# Side-chain substitutions in a minibinder against a DUF371 protein

The target is a DUF371 domain-containing protein from Euryarchaeota.

Target sequence: MIIIKAYGDPNIRATHKTTIEITKDDHLTERGDCILGIRADRGLKDIKNFLDSHKGKKLIVEFTVDDLSDRVTGYLDPRLSFLDERDIVIRKSSYICKRTLMINADKSAAEIDRSIVRKLREEKELIVRINSV

Starting binder sequence: MSEKAQLFLDLLDDFLHKIPGRIGEDNAEKITEAFFEYLKKKGKLDKFSVEDVKEIFKEIKKKGVYFPDDIKEAILEMFKRKDQ

Backbone model:
């Protein structure tokens, strides 16, 4: 199991219909439609060894803020490279790039519990737990 | 999706996310996904034209996504270089 710490930001809206993003960046430069957390302590490259050992399986990603949690499942496609140093992107689509954690996800940013999003706009700590099924 | 289409989309994603201070992460992601979704919806993931790219630019404009013209021109040039 991988644990990543990140933080909310007042500009997080979580309204994007096809992706969820977590980034090491320390600020949002635009509206946070895709982004659920900033200042992440790890990017994809940092967890590549774990991800490579589980390719071809489903992943469960759990987002926790205070006592609230939400889960997203997706496919860890064998073609994923996990080479990006800064960003982690969950995609409902089957689009693959170096920033992609998993594809065919069952939720986007728009579908994350709005109570979690409201707390993230209060700059609360976000805990991201990643495990294989 | 064809190898050429995947190569173009990979280069597009890299380009948009590597130009610091120009369009930001959220806009870069919106643009990249818009290309993929348009081509998927139109059944053109295997092959698409310059006209498809221009139509995608129009769709992105309708969504109000910040997308400067000099970046659009760079994308068109990348597409032309990768298209045989």
């Amino acid at each position: 199991m991988i644990i990543i710490k990140a933080y909310g930001d007042p500009n997080i809206r979580a309204t994007h219909k096809t992706t969820i993003e977590i980034t090491k960046d320390d600020h949002l430069t635009e509206r946070g439609d895709c982004i659920l957390g900033i200042r992440a302590d790890r990017g994809l490259k940092d967890i590549k060894n774990f991800l490579d050992s589980h390719k071809g399986k489903k992943l469960i990603v759990e987002f926790t803020v205070d006592d609230l949690s939400d889960r997203v499942t997706g496919y860890l496609d064998p073609r994923l490279s996990f080479l990006d140093e800064r960003d982690i992107v969950i995609r409902k689509s089957s689009y693959i790039c170096k920033r992609t954690l998993m594809i065919n996800a069952d939720k986007s940013a728009a579908e994350i519990d709005r109570s979690i999003v409201r707390k993230l706009r209060e700059e609360k700590e976000l805990i991201v737990r990643i495990n294989s099924v | 999706m064809s190898e050429k289409a995947q190569l173009f989309l990979d280069l597009l994603d890299d380009f948009l996310h590597k130009i610091p201070g120009r369009i930001g992460e959220d806009n870069a992601e919106k643009i990249t996904e818009a290309f993929f979704e348009y081509l998927k919806k139109k059944g053109k993931l295997d092959k698409f034209s310059v006209e498809d790219v221009k139509e995608i630019f129009k769709e992105i404009k309708k969504k109000g996504v910040y997308f400067p013209d000099d970046i659009k021109e760079a994308i068109l040039e990348m597409f032309k270089r990768k298209d045989q």

All structures and outcomes here come from computational prediction, and none from experiment.

## Glutamate in place of Asp26, isoleucine in place of Phe36

This variant comes out far behind in the prediction against its parent, the best design so far and here the starting binder. Both substitutions lie in the binder's second helix. Asp26 rests against target Gly32 and hydrogen-bonds to the backbone of Cys34, while Phe36 covers target Ser93, Ser94 and Tyr95. Glutamate may overreach the backbone, and isoleucine lacks a broad, flat ring. The variant has no reliable docked position, so neither explanation can be confirmed.

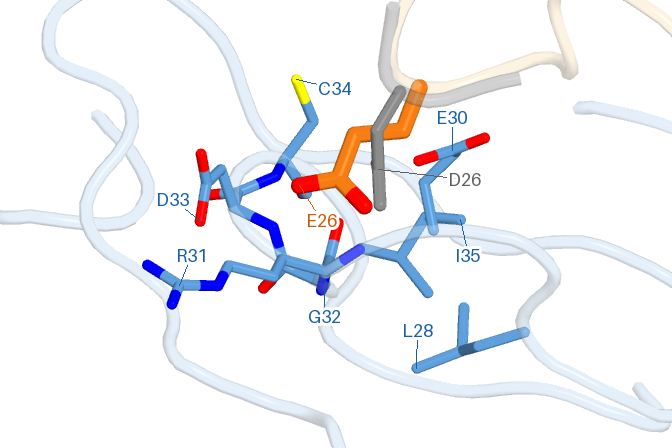
Glutamate in place of Asp26, overlaid on the parent's pose near target Gly32 and Cys34, with the old side chain gray, the new one orange and target residues blue. The close-ups each come from a single predicted structure, whose polar contacts are dashed; a bond that most other predictions lack is treated as absent in the text.

## Glutamine in place of His17, valine in place of Asp26, arginine in place of Phe36

The three substitutions bring a large predicted loss and leave the binding mode uncertain. In the parent, His17 of the first helix lies against target Arg99 and hydrogen-bonds to it. Glutamine lacks its ring, valine cannot make the side-chain hydrogen bond of Asp26, and arginine brings charge to an aromatic contact. Any of these could contribute.

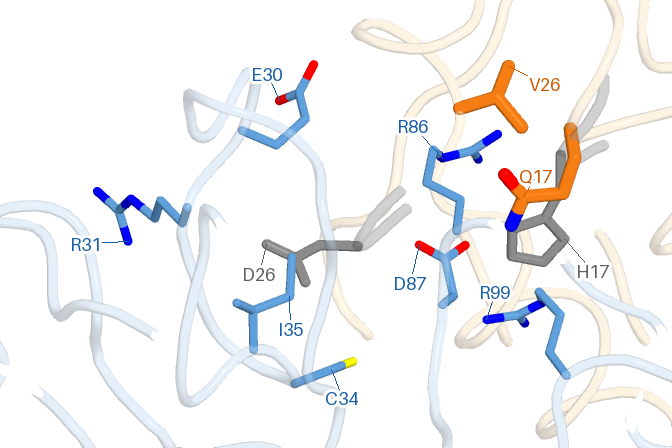
Valine in place of Asp26 and glutamine in place of His17, overlaid on the parent's pose near target Cys34 and Arg99.

## Tryptophan in place of Glu29, histidine in place of Glu33

The prediction puts this pair far behind, with no dependable complex. The parent's glutamates sit a turn apart on the second helix, and both form salt bridges with target Arg91; Glu29 also reaches Arg99. Removing their negative charge probably leaves Arg91 without a partner, and tryptophan's bulk may add crowding.

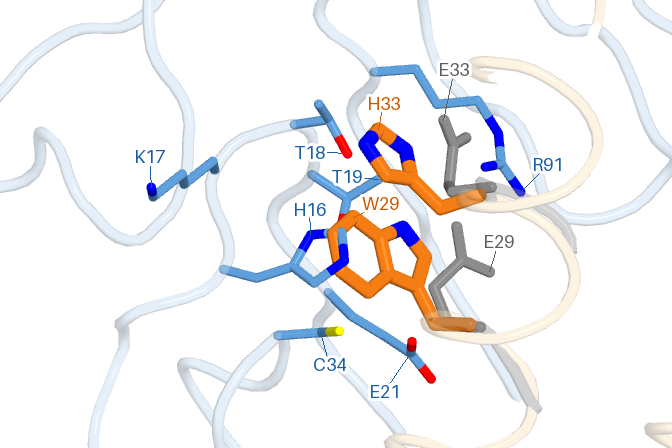
Tryptophan in place of Glu29 and histidine in place of Glu33, overlaid on the parent's pose near target His16, Thr19 and Arg91.

## Proline in place of Asp26

This substitution alone causes a large predicted loss, and the binder cannot be placed with confidence. Proline has no carboxylate to offer the backbone of target Cys34, and its ring constrains the binder's own helix. The result suggests that Asp26 matters, whether for its hydrogen bond, the local conformation or both.

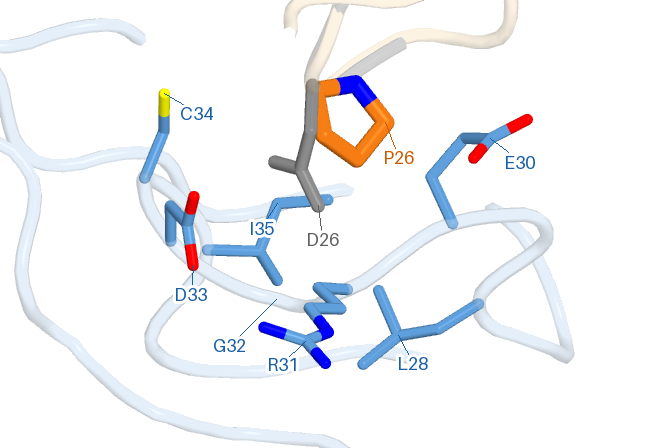
Proline in place of Asp26, overlaid on the parent's pose near target Gly32, Asp33 and Cys34.

## Methionine in place of Glu25

Methionine comes out behind in the prediction. The binder's Glu25, early in the second helix, touches target Ile35 and sits near the like charges of target Glu21, Asp25 and Asp87. Removing its charge should ease repulsion, yet the variant finds no convincing pose. A greasy side chain may simply have little to offer such a polar patch.

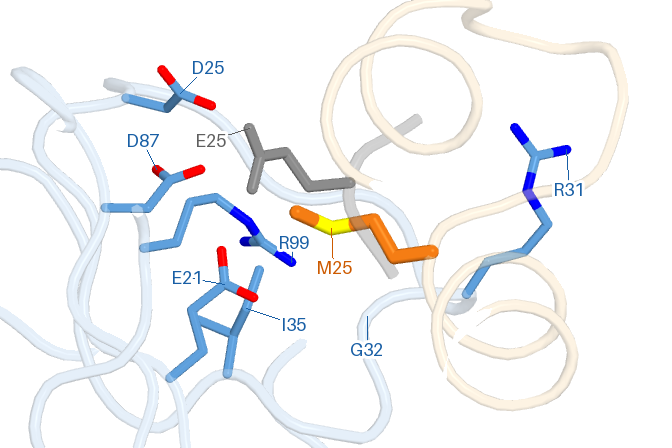
Methionine in place of Glu25, with target Glu21, Asp25, Ile35 and Asp87.

## Asparagine in place of Asp10

The prediction is essentially unchanged, and the starting binder remains the parent. Asp10, in the first helix, only grazes target Ile96 and Cys97, and asparagine merely brushes Ile96. Elsewhere, binder Gln6 loses its hydrogen bond to the Ile96 backbone and Leu9 leaves target Tyr95, while binder Lys18 escapes the like charge of target Lys98. These changes may offset one another.

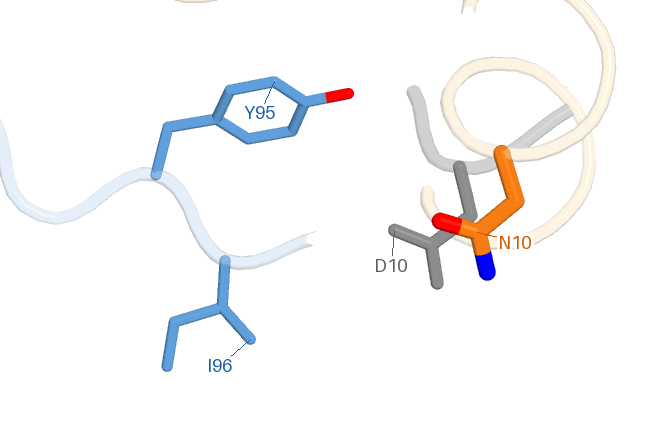
Asparagine in place of Asp10, with target Tyr95 and Ile96.

## Isoleucine in place of Leu9

Despite the similarity of the side chains, the result is a predicted loss without a trustworthy pose. Leu9, in the first helix, leans on target Tyr95. Isoleucine branches closer to the backbone, so it may fit that ring less well, and it is generally less favorable in a helix.

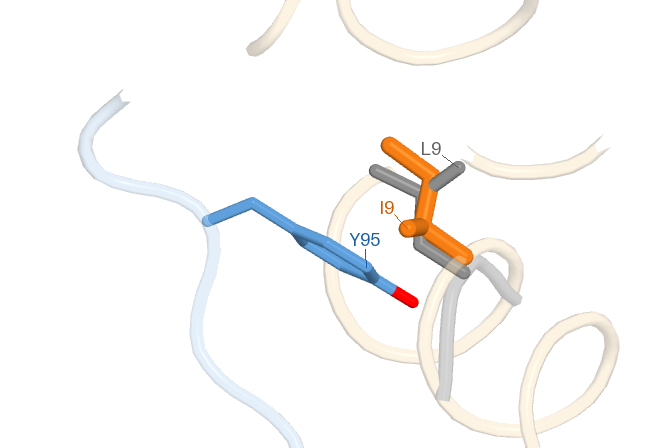
Isoleucine in place of Leu9, overlaid on the parent's pose beside target Tyr95.

## Tyrosine in place of His17

Tyrosine falls far behind in the prediction, leaving the complex poorly defined. Histidine both packs against target Arg99 and hydrogen-bonds to it. Tyrosine can do both in principle, but it is larger and holds its polar group farther out, which may not suit the space.

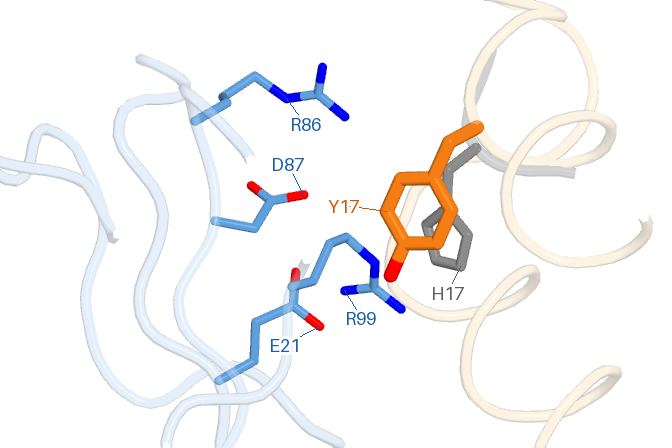
Tyrosine in place of His17, overlaid on the parent's pose near target Arg86, Asp87 and Arg99.

## Lysine in place of Glu25

Reversing this charge gives a predicted gain, and the variant becomes the parent. Where glutamate faced other acids, lysine lies against target Asp25 and Asp87 and forms salt bridges with them, despite the nearby positive charge of target Arg86. Comparison with methionine suggests that the benefit comes from supplying the opposite charge, since removing the repulsion was not enough.

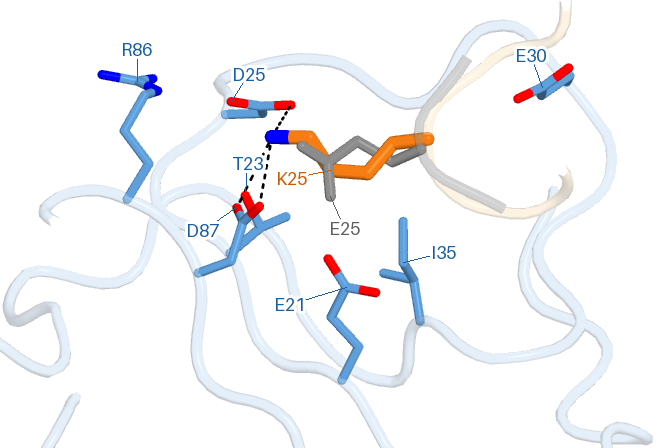
Lysine in place of Glu25, with target Asp25, Arg86 and Asp87.

## Asparagine in place of Asp10, glutamate in place of Asp13

Together these first-helix substitutions come out ahead in the prediction, and both are carried forward with Lys25. Asn10 now hydrogen-bonds to target Tyr95 and touches Cys97. Glu13 keeps aspartate's contact with Cys97 and salt bridge to Arg99, and its longer chain also packs against Tyr95 and Arg99. Binder Asp14 gains a salt bridge to Arg99, while His17 loses its hydrogen bond and Glu29 its salt bridge to that residue.

Asn10 alone made no difference in the earlier parent, which hints at a role for Glu13. Glutamate is never tested alone, however, so the credit belongs to the pair.

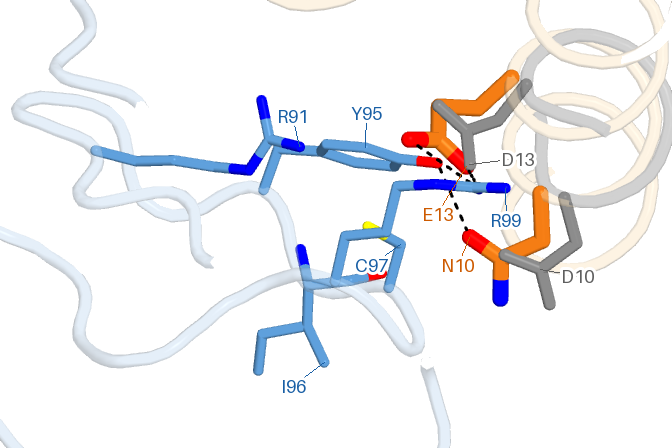
Glutamate in place of Asp13 and asparagine in place of Asp10, with target Tyr95, Cys97 and Arg99.

## Lysine in place of Leu7

This variant is level with the parent in the prediction and is not kept. Position 7 lies in the first helix, but neither side chain makes a lasting contact with the target, which probably explains the tolerance.

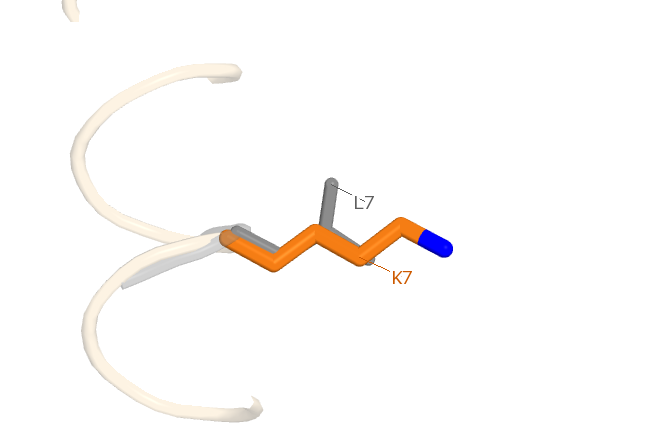
Lysine in place of Leu7, with no target residue near enough to draw.

## Glutamine in place of Glu13, proline in place of Gly24

Here the outcome is a predicted loss. Gln13 keeps the contact with target Cys97 but gives up the salt bridge to Arg99 and the packing against Tyr95 and Arg99. Pro24, in the loop before the second helix, just skims target Thr29, where glycine had no stable contact. The missing charge is a plausible cause, though stiffening the loop may also matter.

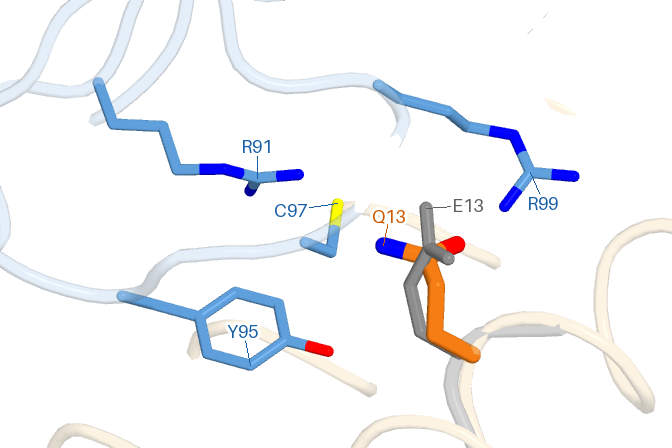
Glutamine in place of Glu13, with target Tyr95, Cys97 and Arg99.

## Aspartate in place of Glu13, glutamine in place of Asp14

The variant finishes far behind in the prediction. Asp13 still pairs with target Arg99 and touches Cys97, but no longer packs against Tyr95 or Arg99. Gln14 loses aspartate's salt bridges to Lys98 and Arg99 and makes no steady contact of its own. Binder Asn10 also loses its hydrogen bond to Tyr95. This basic loop seems to favor both reach and negative charge, although their effects are not separated here.

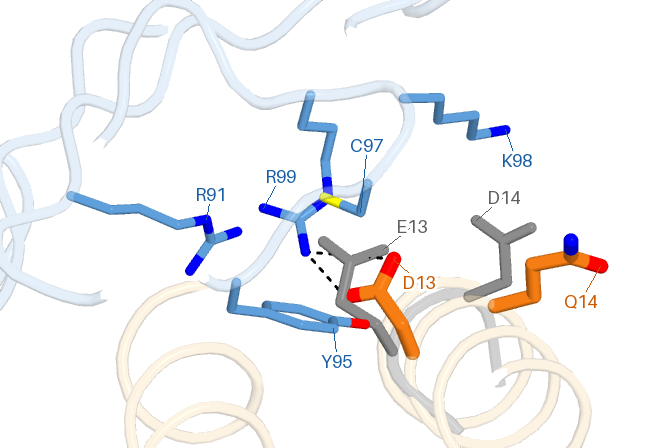
Aspartate in place of Glu13 and glutamine in place of Asp14, with target Tyr95, Lys98 and Arg99.

## Lysine in place of Gly24, glutamate in place of Lys25

A large predicted loss follows. The salt bridges from position 25 to target Asp25 and Asp87 disappear, and both new residues only graze target Arg31. Neighboring Asp26 loses its hold on target Gly32 and the Asp33 backbone. This agrees with the earlier preference for lysine at position 25, but replacing the flexible glycine may add to the cost.

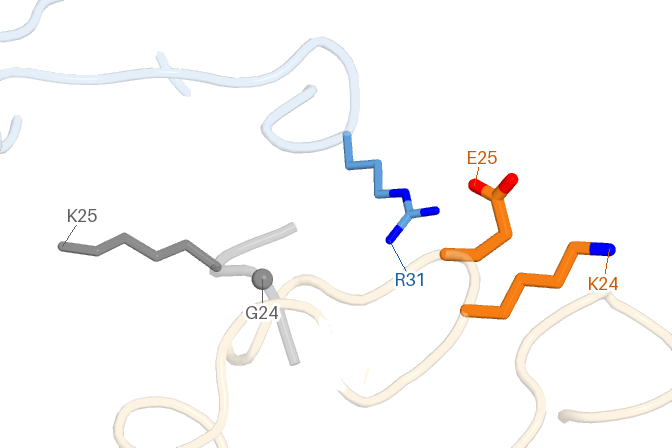
Glutamate in place of Lys25 and lysine in place of Gly24, near target Arg31, with the parent overlaid on the variant's pose.

## Tyrosine in place of Gly24, glutamate in place of Asp26, arginine in place of Lys30

This combination comes out far behind in the prediction. Tyr24 finds no lasting partner, and Arg30, in the second helix, keeps lysine's contact with target His16 and salt bridge to Asp33. Glu26 abandons the backbone of target Asp33 and Cys34, instead hydrogen-bonding to Thr29 and forming a salt bridge with Arg31. New contacts need not mean a better design: the shorter aspartate may seat the helix better, though the other substitutions could share the blame.

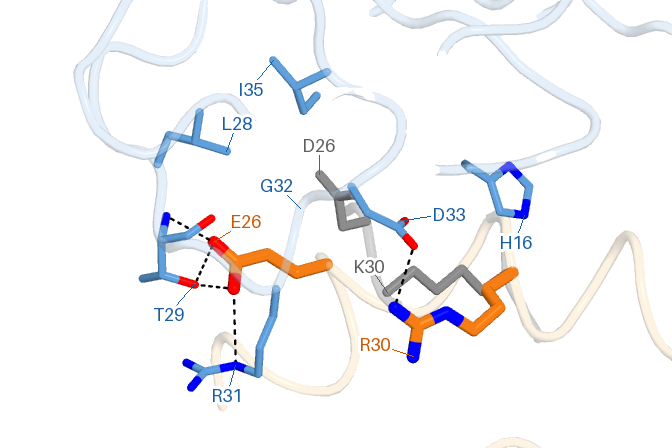
Glutamate in place of Asp26 and arginine in place of Lys30, with target His16, Thr29, Arg31 and Asp33.

## Aspartate in place of Glu13, arginine in place of Lys25, asparagine in place of Asp26

Conservative as they look, these substitutions produce a large predicted loss. Asp13 forms salt bridges with target Arg91 and Arg99. Arg25 keeps lysine's acidic partners and adds target Glu21, but approaches the like charge of Arg99. Asn26 hydrogen-bonds to target Arg31 and Asp33 while losing Cys34. Binder Asn10 and Asp14 also lose their bonds to Tyr95 and Arg99, respectively. With so many bonds exchanged, the contacts do not clearly explain the size of the loss.

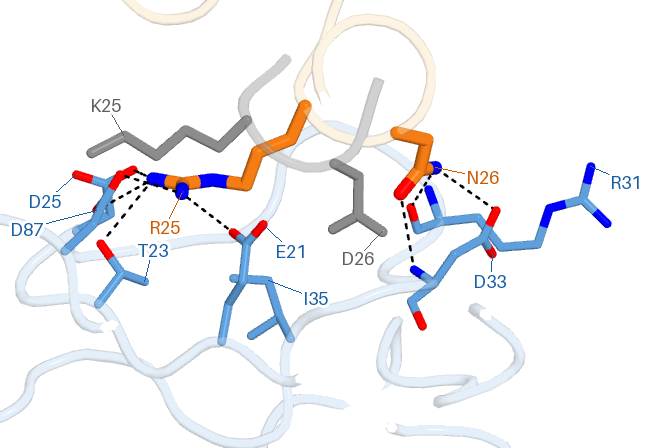
Arginine in place of Lys25 and asparagine in place of Asp26, with target Glu21, Asp25, Asp33 and Asp87.

## Isoleucine in place of Val53, serine in place of Lys63, leucine in place of Phe67

The trio comes out ahead in the prediction and is kept. Positions 53 and 63 lie in the third helix and position 67 in a loop. None contacts the target steadily before or after, so the contacts offer no explanation. An effect on the binder's own fold is possible, but no single substitution can be credited.

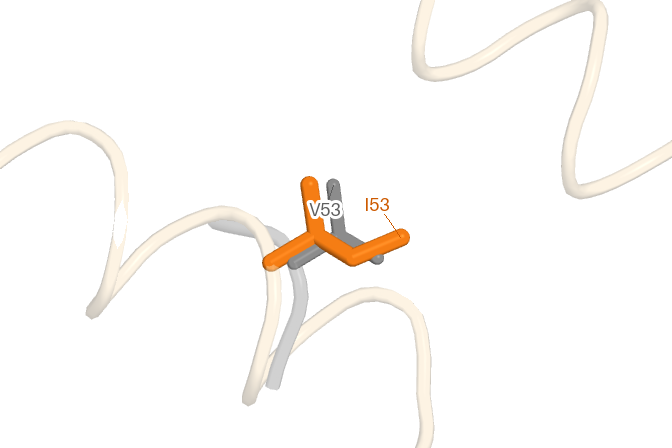
Isoleucine in place of Val53, with no target residue near enough to draw.

## The final design

The best design carries Asn10, Glu13, Lys25, Ile53, Ser63 and Leu67. It is far ahead of the starting binder in the prediction, and its interface is modelled with confidence.

Final binder sequence: MSEKAQLFLNLLEDFLHKIPGRIGKDNAEKITEAFFEYLKKKGKLDKFSVEDIKEIFKEIKKSGVYLPDDIKEAILEMFKRKDQ

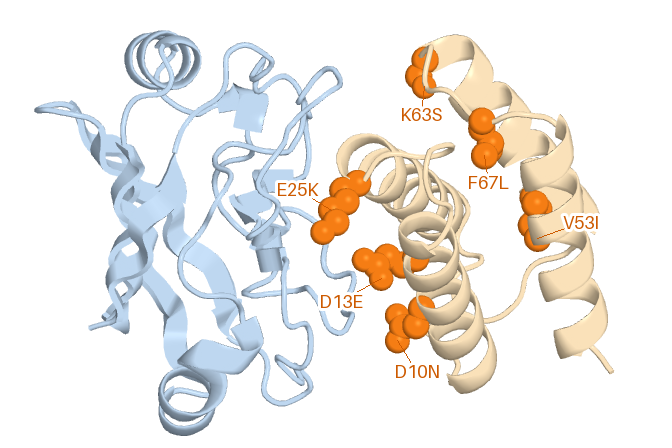
The final complex, with the target pale blue, the binder pale orange and the substituted side chains as orange spheres.

## What this target wants from a binder

The predictions favor matching charges across the first two helices. Lys25 suits target Asp25 and Asp87, the clearest gain from a single substitution. Glu13 and Asp14 meet the basic loop carrying Lys98 and Arg99, Glu29 and Glu33 pair with Arg91, and Lys30 pairs with target Asp33.

They also favor particular shapes. The short Asp26 hydrogen-bonds to the target backbone from Asp33 to Ile35, and every variant that replaces it falls far behind. Leu9, Thr32 and the aromatic Phe36 gather around target Tyr95, with Asn10 hydrogen-bonding to it and Gln6 to the adjacent Ile96 backbone. His17 lies against Arg99.

On the evidence of single substitutions, the predictions disfavor isoleucine at 9, tyrosine at 17, methionine or glutamate at 25 and proline at 26. Replacing Gly24 or Phe36, or removing the charge at 13, 14, 29 or 33, also accompanies predicted losses, though only in combined variants.